# Side-chain changes in a nanobody against a HicA-family toxin

Target, an addiction module toxin of the HicA family: MPKIPRNISGKELAKLLGKFGYEVKREKGSHIRLVSNLKGYEHKITLPDHDPIKIGTLSNILNDIALYLKMTKEKLIEELFQK

Starting nanobody, numbered sequentially along the chain: QVQLQESGGGLVQAGGSLRLSCTTSGFNVNLYAISWFRQAPGEEREFVGAIKVKEGSIDYADSVKGRFTISRDNAKNTFYLQMNSLKTEDTAVYYCAAGFAFGLDVRDPEEYSYWGQGTQVTVSS

Here is the predicted structure of the unmutated complex.
Amino acid sequence: MPKIPRNISGKELAKLLGKFGYEVKREKGSHIRLVSNLKGYEHKITLPDHDPIKIGTLSNILNDIALYLKMTKEKLIEELFQK
Amino acid sequence: QVQLQESGGGLVQAGGSLRLSCTTSGFNVNLYAISWFRQAPGEEREFVGAIKVKEGSIDYADSVKGRFTISRDNAKNTFYLQMNSLKTEDTAVYYCAAGFAFGLDVRDPEEYSYWGQGTQVTVSS
Repeated sequence: MPKIPRNISGKELAKLLGKFGYEVKREKGSHIRLVSNLKGYEHKITLPDHDPIKIGTLSNILNDIALYLKMTKEKLIEELFQK
Repeated sequence: QVQLQESGGGLVQAGGSLRLSCTTSGFNVNLYAISWFRQAPGEEREFVGAIKVKEGSIDYADSVKGRFTISRDNAKNTFYLQMNSLKTEDTAVYYCAAGFAFGLDVRDPEEYSYWGQGTQVTVSS
């Protein structure tokens, strides 16, 4: 099982998600809004602008991203955090 | 695959009642808010109400408070909009929508990624 990092920030995750077409659209309060069009329609997500993101919150955000990208959560974690 | 499908629309006389359903599939509803919006011809989409599923918290537009009720069937991933004391102003296409609950402004239709096709509600005088 690939491991979710325990110390990733919202800003770091936003950068990593760039490989899947996510771009920062706005930052409001302690939230970062991202949008991707990679799959032919918009997927809108919000990251906490925290350092680090709480593990449970990070895990749930990754579930939503994996659903949009049509991949398993495990594959997404590998693509984002391994190597 | 994420799917939302509305049903239960129709023609009803003013003062009457109607119950809409939103059947969901392909996602863990507990991570999402499920919301109802409506759109009359020539108008922008208007917020009706939302439930953040995990918390169970519900928010309503002022124009429908006391008349409309959102509920959920836990055995089915189906959400209901019970509409009572209907007025001609309630005539619209009603949509259900889903958005990831973290950081979501539930009243803003631009916040939602997944939408149903809509069901027409017509309230005659």

All structures and binding outcomes here were computed rather than measured.

## 1. F to L at position 100

The variant with F to L at position 100, in CDR3, was predicted to be a far stronger binder than the starting design. F100 had rested against the target's helical residues N60, I61 and D64, and leucine kept the last two. The binder's V2 left target L67, but its Y114 gained hydrogen bonds to target H43 and D64. The smaller side chain may have let the loop settle more favorably. This became the best design so far.

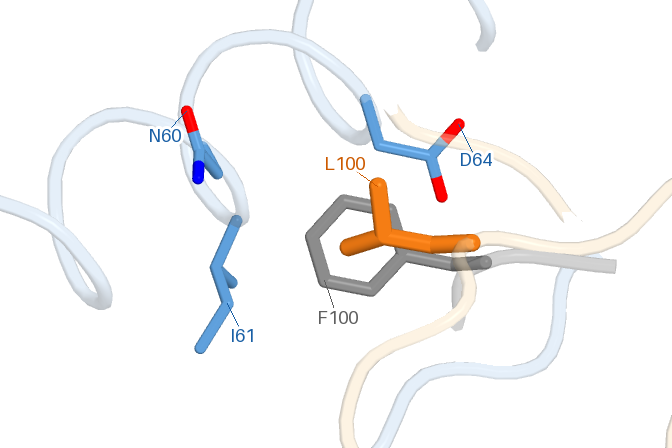
F to L at position 100, with the old side chain gray, the new one orange, and target N60, I61 and D64 blue. Each close-up shows one of several predicted models, with close polar atoms joined by dashes; the text counts only contacts that most of the models share.

## 2. F to Q at position 102

For predicted binding, F to Q at position 102, in CDR3, was very harmful. The ring had spanned target H31, T46, P48 and T57, whereas glutamine reached only T57. Its new hydrogen bond there apparently could not replace a broad nonpolar face.

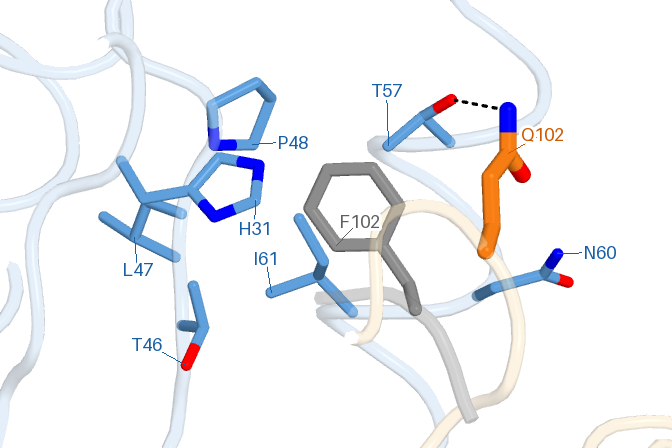
F to Q at position 102, near target H31, T46, P48 and T57.

## 3. Y to M at position 32, S to N at position 113

With Y to M at position 32 (CDR1) and S to N at position 113 (CDR3), predicted recognition of the target was much poorer. Y32 had hydrogen-bonded to target D64, and S113 to the backbone of target K44. The variant could not be placed reliably, and either change could have been responsible.

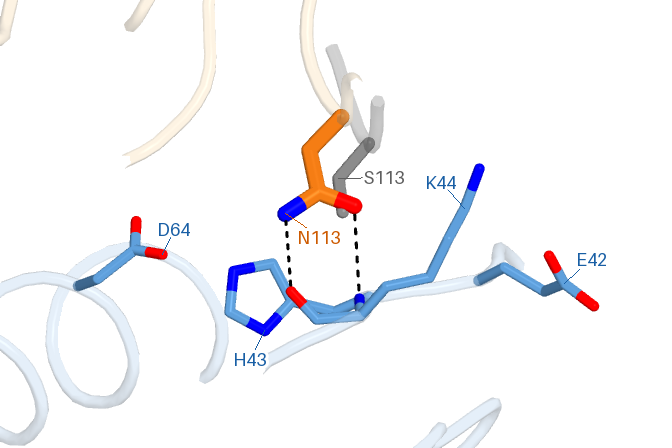
S to N at position 113, near target H43, K44 and D64.

## 4. F to M at position 102

Modelled binding after F to M at position 102 was far weaker. No dependable complex emerged to show what became of the contacts around target P48. Methionine is nonpolar but flexible, so hydrophobicity alone seemed insufficient here.

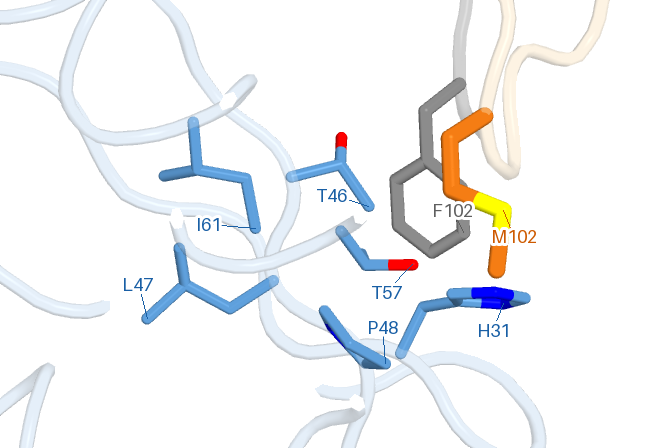
F to M at position 102, beside target H31, T46, P48 and T57.

## 5. F to Y at position 102

F to Y at position 102 came up as roughly neutral for predicted affinity. Tyrosine preserved the packing against target H31, T46, P48 and T57, suggesting that the aromatic ring was what mattered. An added hydrogen bond to target H31 brought no clear benefit, and F102 stayed.

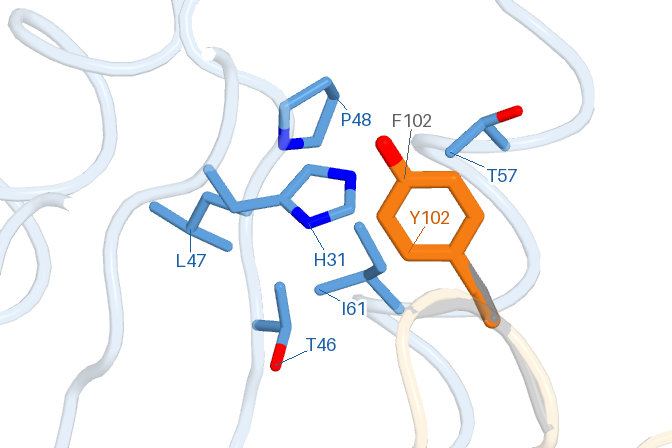
F to Y at position 102, with target H31, T46, P48 and T57.

## 6. Y to M at position 32

Changing Y to M at position 32 alone left the binder's predicted hold much looser. Tyrosine had both leaned on and hydrogen-bonded to target D64, and methionine has no hydroxyl to offer a carboxylate. Its placement was uncertain, but this change was damaging even without N113 in the binder.

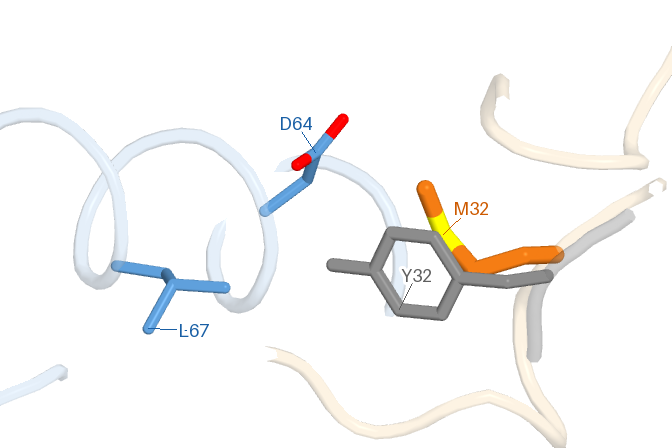
Y to M at position 32, near target D64 and L67.

## 7. G to K at position 26, F to T at position 27

Combining G to K at position 26 with F to T at position 27, both in CDR1, gave a far weaker predicted binder. The original residues had only grazed target L67, and the variant found no convincing placement, so the contacts did not explain the loss. A disturbed loop shape was one possibility.

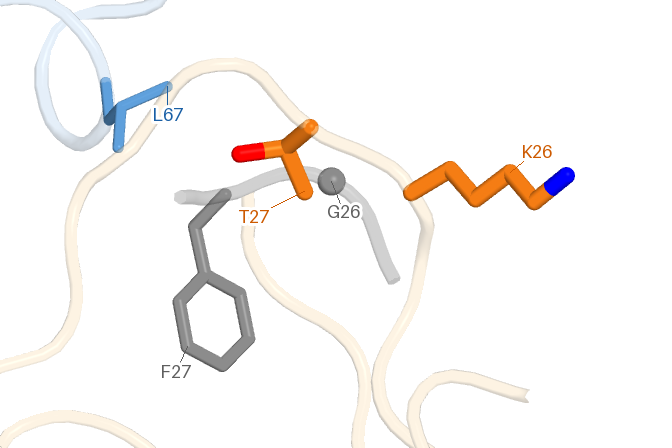
G to K at position 26 and F to T at position 27, overlaid on the earlier pose near target L67.

## 8. Y to I at position 114

Y to I at position 114, in CDR3, was highly detrimental to computed binding. Y114 had lain against target Y41 and H43 and hydrogen-bonded to H43 and D64. The new complex was too uncertain to interpret, but isoleucine has neither a ring nor a polar group, which probably mattered.

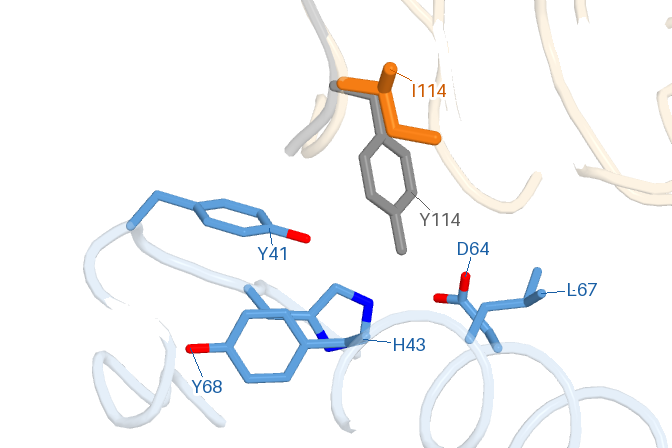
Y to I at position 114, overlaid on the earlier pose near target Y41, H43 and D64.

## 9. F to G at position 102, E to W at position 110

In the variant with F to G at position 102 and E to W at position 110, both in CDR3, modelled recognition was poorer. Glycine made no lasting contact where the ring had been. W110 traded a salt bridge and backbone hydrogen bond with target K44 for packing along target K25, R33, V35 and K44. The binder also shifted, and its D108 paired with target R33. Earlier variants made the missing ring the likelier culprit, though this one did not separate the changes.

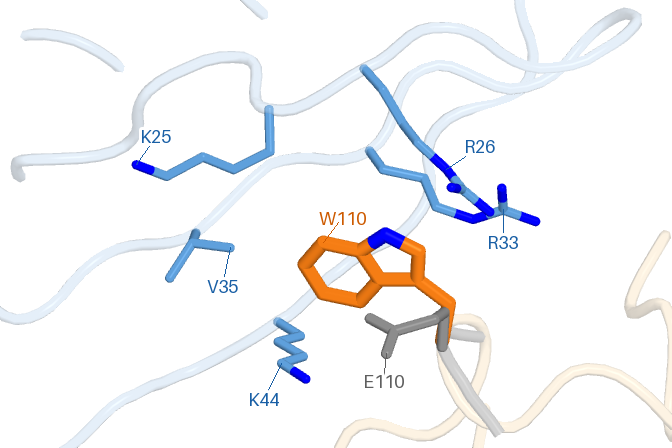
E to W at position 110, with the old binder overlaid on the new pose near target K25, R33, V35 and K44.

## 10. F to V at position 102

After F to V at position 102, binding was expected to be much weaker. No trustworthy arrangement emerged. Short, branched valine probably could not cover the stretch from target H31 to T57 as phenylalanine had.

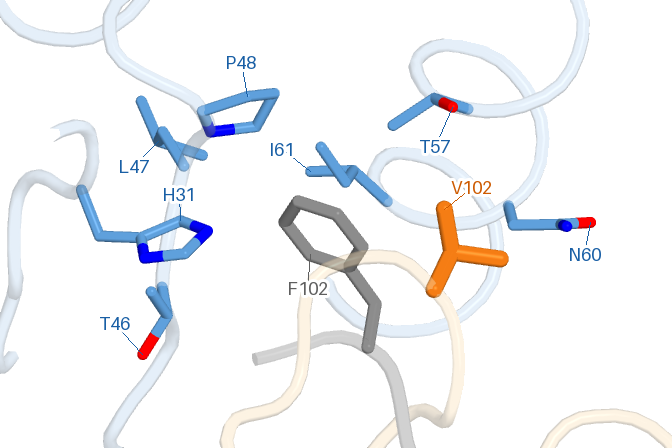
F to V at position 102, near target H31, T46, P48 and T57.

## 11. Y to W at position 32

Y to W at position 32 was flagged for a large predicted affinity loss. The model left the new contacts unresolved. Tryptophan is aromatic and can donate a hydrogen bond, so the fit at target D64 may have depended on tyrosine's particular size and geometry.

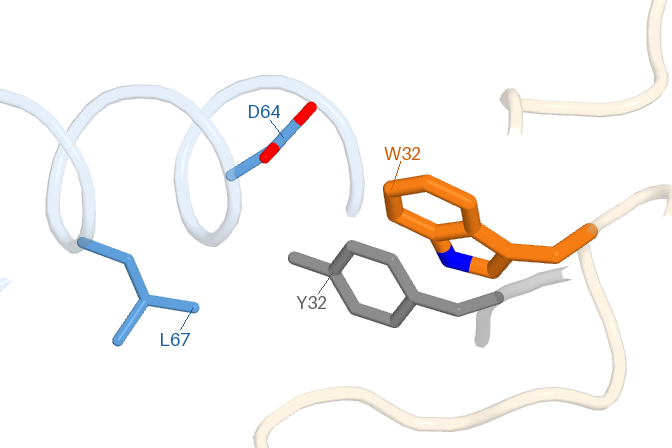
Y to W at position 32, beside target D64 and L67.

## 12. G to S at position 103

With G to S at position 103, in CDR3, the computed grip was far looser. Glycine had just brushed target H31 and T46, and serine found no steady partner. The binder's E110 lost its backbone hydrogen bond to target K44, and its S113 came away from target H43. The loop may have needed glycine's backbone freedom.

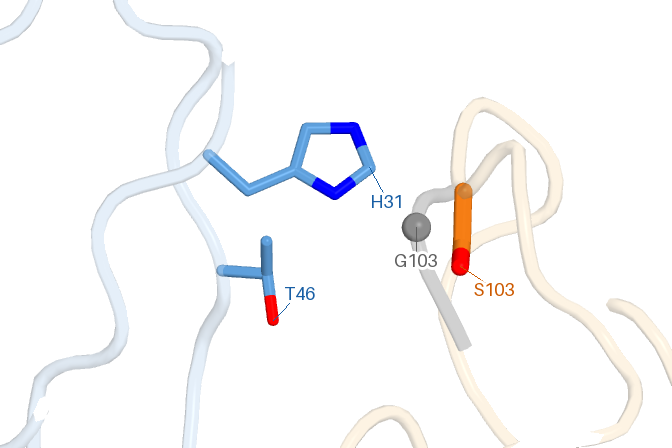
G to S at position 103, near target H31 and T46.

## 13. L to Y at position 100, E to Y at position 111

L to Y at position 100 plus E to Y at position 111, both in CDR3, made a much weaker binder in the prediction. L100 had touched target I61 and D64, while E111 had formed a salt bridge with target R33. Without a reliable complex, both renewed bulk at position 100 and the lost charge remained plausible causes.

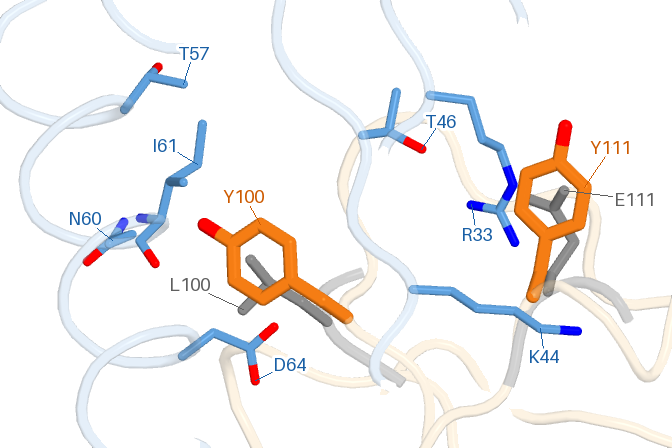
L to Y at position 100 and E to Y at position 111, with target R33, I61 and D64.

## 14. E to W at position 110, Y to W at position 114

For predicted binding, E to W at position 110 together with Y to W at position 114 was beneficial. W110 gave up the salt bridge to target K44 and lay across the strand residues R33, L34, V35 and K44. Arginine and lysine have long hydrocarbon stems that can support a ring.

W114 lost the hydrogen bond to target H43 but kept the one to D64, and extended its packing from target Y41 and H43 to the helical L67 and Y68. The binder's D108 also gained a salt bridge with target R33. Broader coverage probably helped, though neither change could be credited alone. Both were carried forward in the new best design so far.

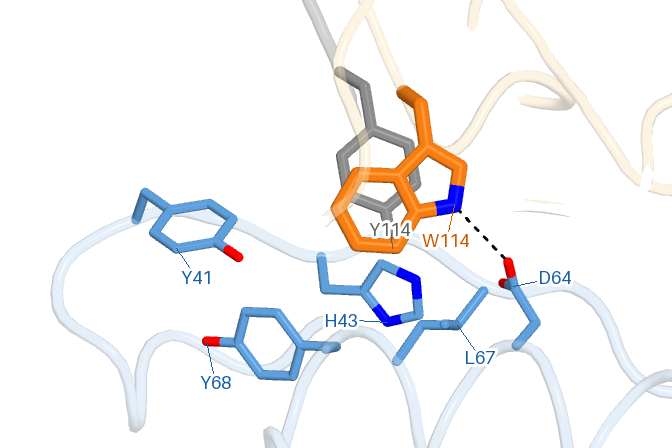
Y to W at position 114, among target Y41, H43, D64, L67 and Y68.

## 15. Y to T at position 32, W to Y at position 110

With Y to T at position 32 and W to Y at position 110, computed recognition was far poorer than for the best design so far. T32 lost target D64 and only skimmed N60. Y110 made a backbone hydrogen bond to target T46, but its packing shrank to R33. The binder's L100 also left target N60 and I61, suggesting a wider disturbance.

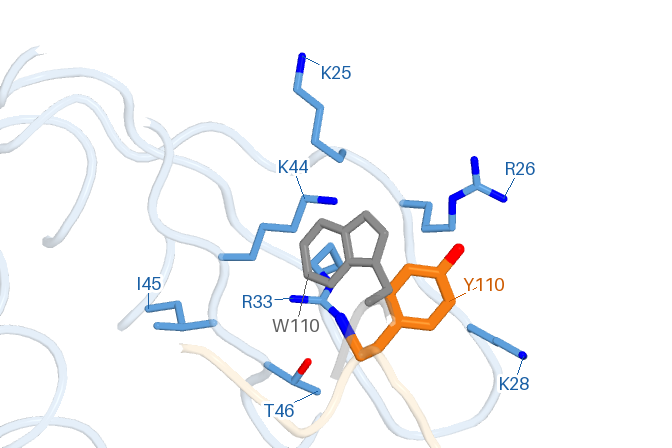
W to Y at position 110, near target R33, K44 and T46.

## 16. Y to N at position 32

Predicted binding after Y to N at position 32 was weaker. Asparagine made no stable contact, probably being too short to reach target D64. The binder's A101 replaced L100 against target N60 and I61, so tyrosine may also have helped position CDR3.

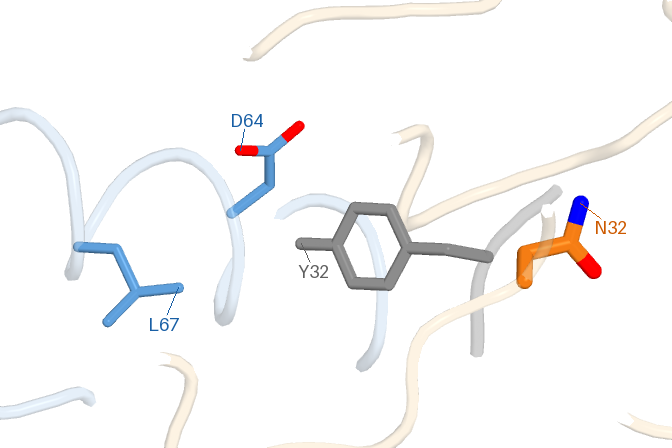
Y to N at position 32, with target D64 and L67.

## 17. W to F at position 114

W to F at position 114 registered as a predicted loss of affinity. Phenylalanine still touched target H43 and Y68, but lost Y41, L67 and the hydrogen bond to D64. A smaller ring without a donor seemed to do only part of the job, and W114 stayed.

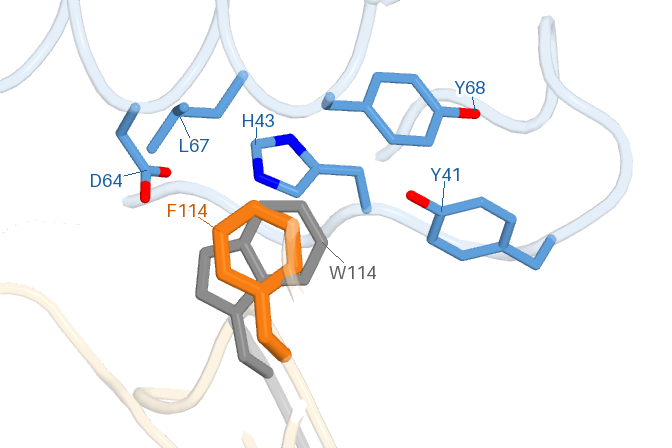
W to F at position 114, among target Y41, H43, D64, L67 and Y68.

## The resulting design and what the target wanted

The best design overall was variant 14: QVQLQESGGGLVQAGGSLRLSCTTSGFNVNLYAISWFRQAPGEEREFVGAIKVKEGSIDYADSVKGRFTISRDNAKNTFYLQMNSLKTEDTAVYYCAAGLAFGLDVRDPWEYSWWGQGTQVTVSS

It carried L100, W110 and W114, had a confidently modelled interface, and was predicted to bind far better than the start.

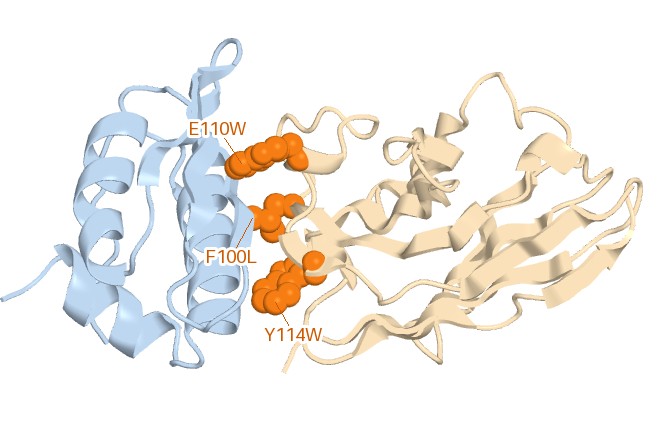
The final complex, with the target pale blue, the binder pale orange, and side chains that differ from the start as orange spheres.

Against the target's helical surface, the predictions favored leucine over phenylalanine at binder position 100, and tyrosine at 32 to hydrogen-bond with target D64. At binder position 114 they favored a ring with a donor, able to reach both target H43 and D64. Near target P48 and T57, either phenylalanine or tyrosine served at binder position 102.

Over the target's strands, the favored design placed W110, introduced alongside W114, with the acidic D108 and E111 paired to target R33. Its S113 bonded to the backbone of target K44.

The predictions argued against nonaromatic residues at binder positions 102 and 114, every tested replacement of Y32, serine in place of G103, and the paired changes at 26 and 27. Even residues that hardly met the target were not safe to change.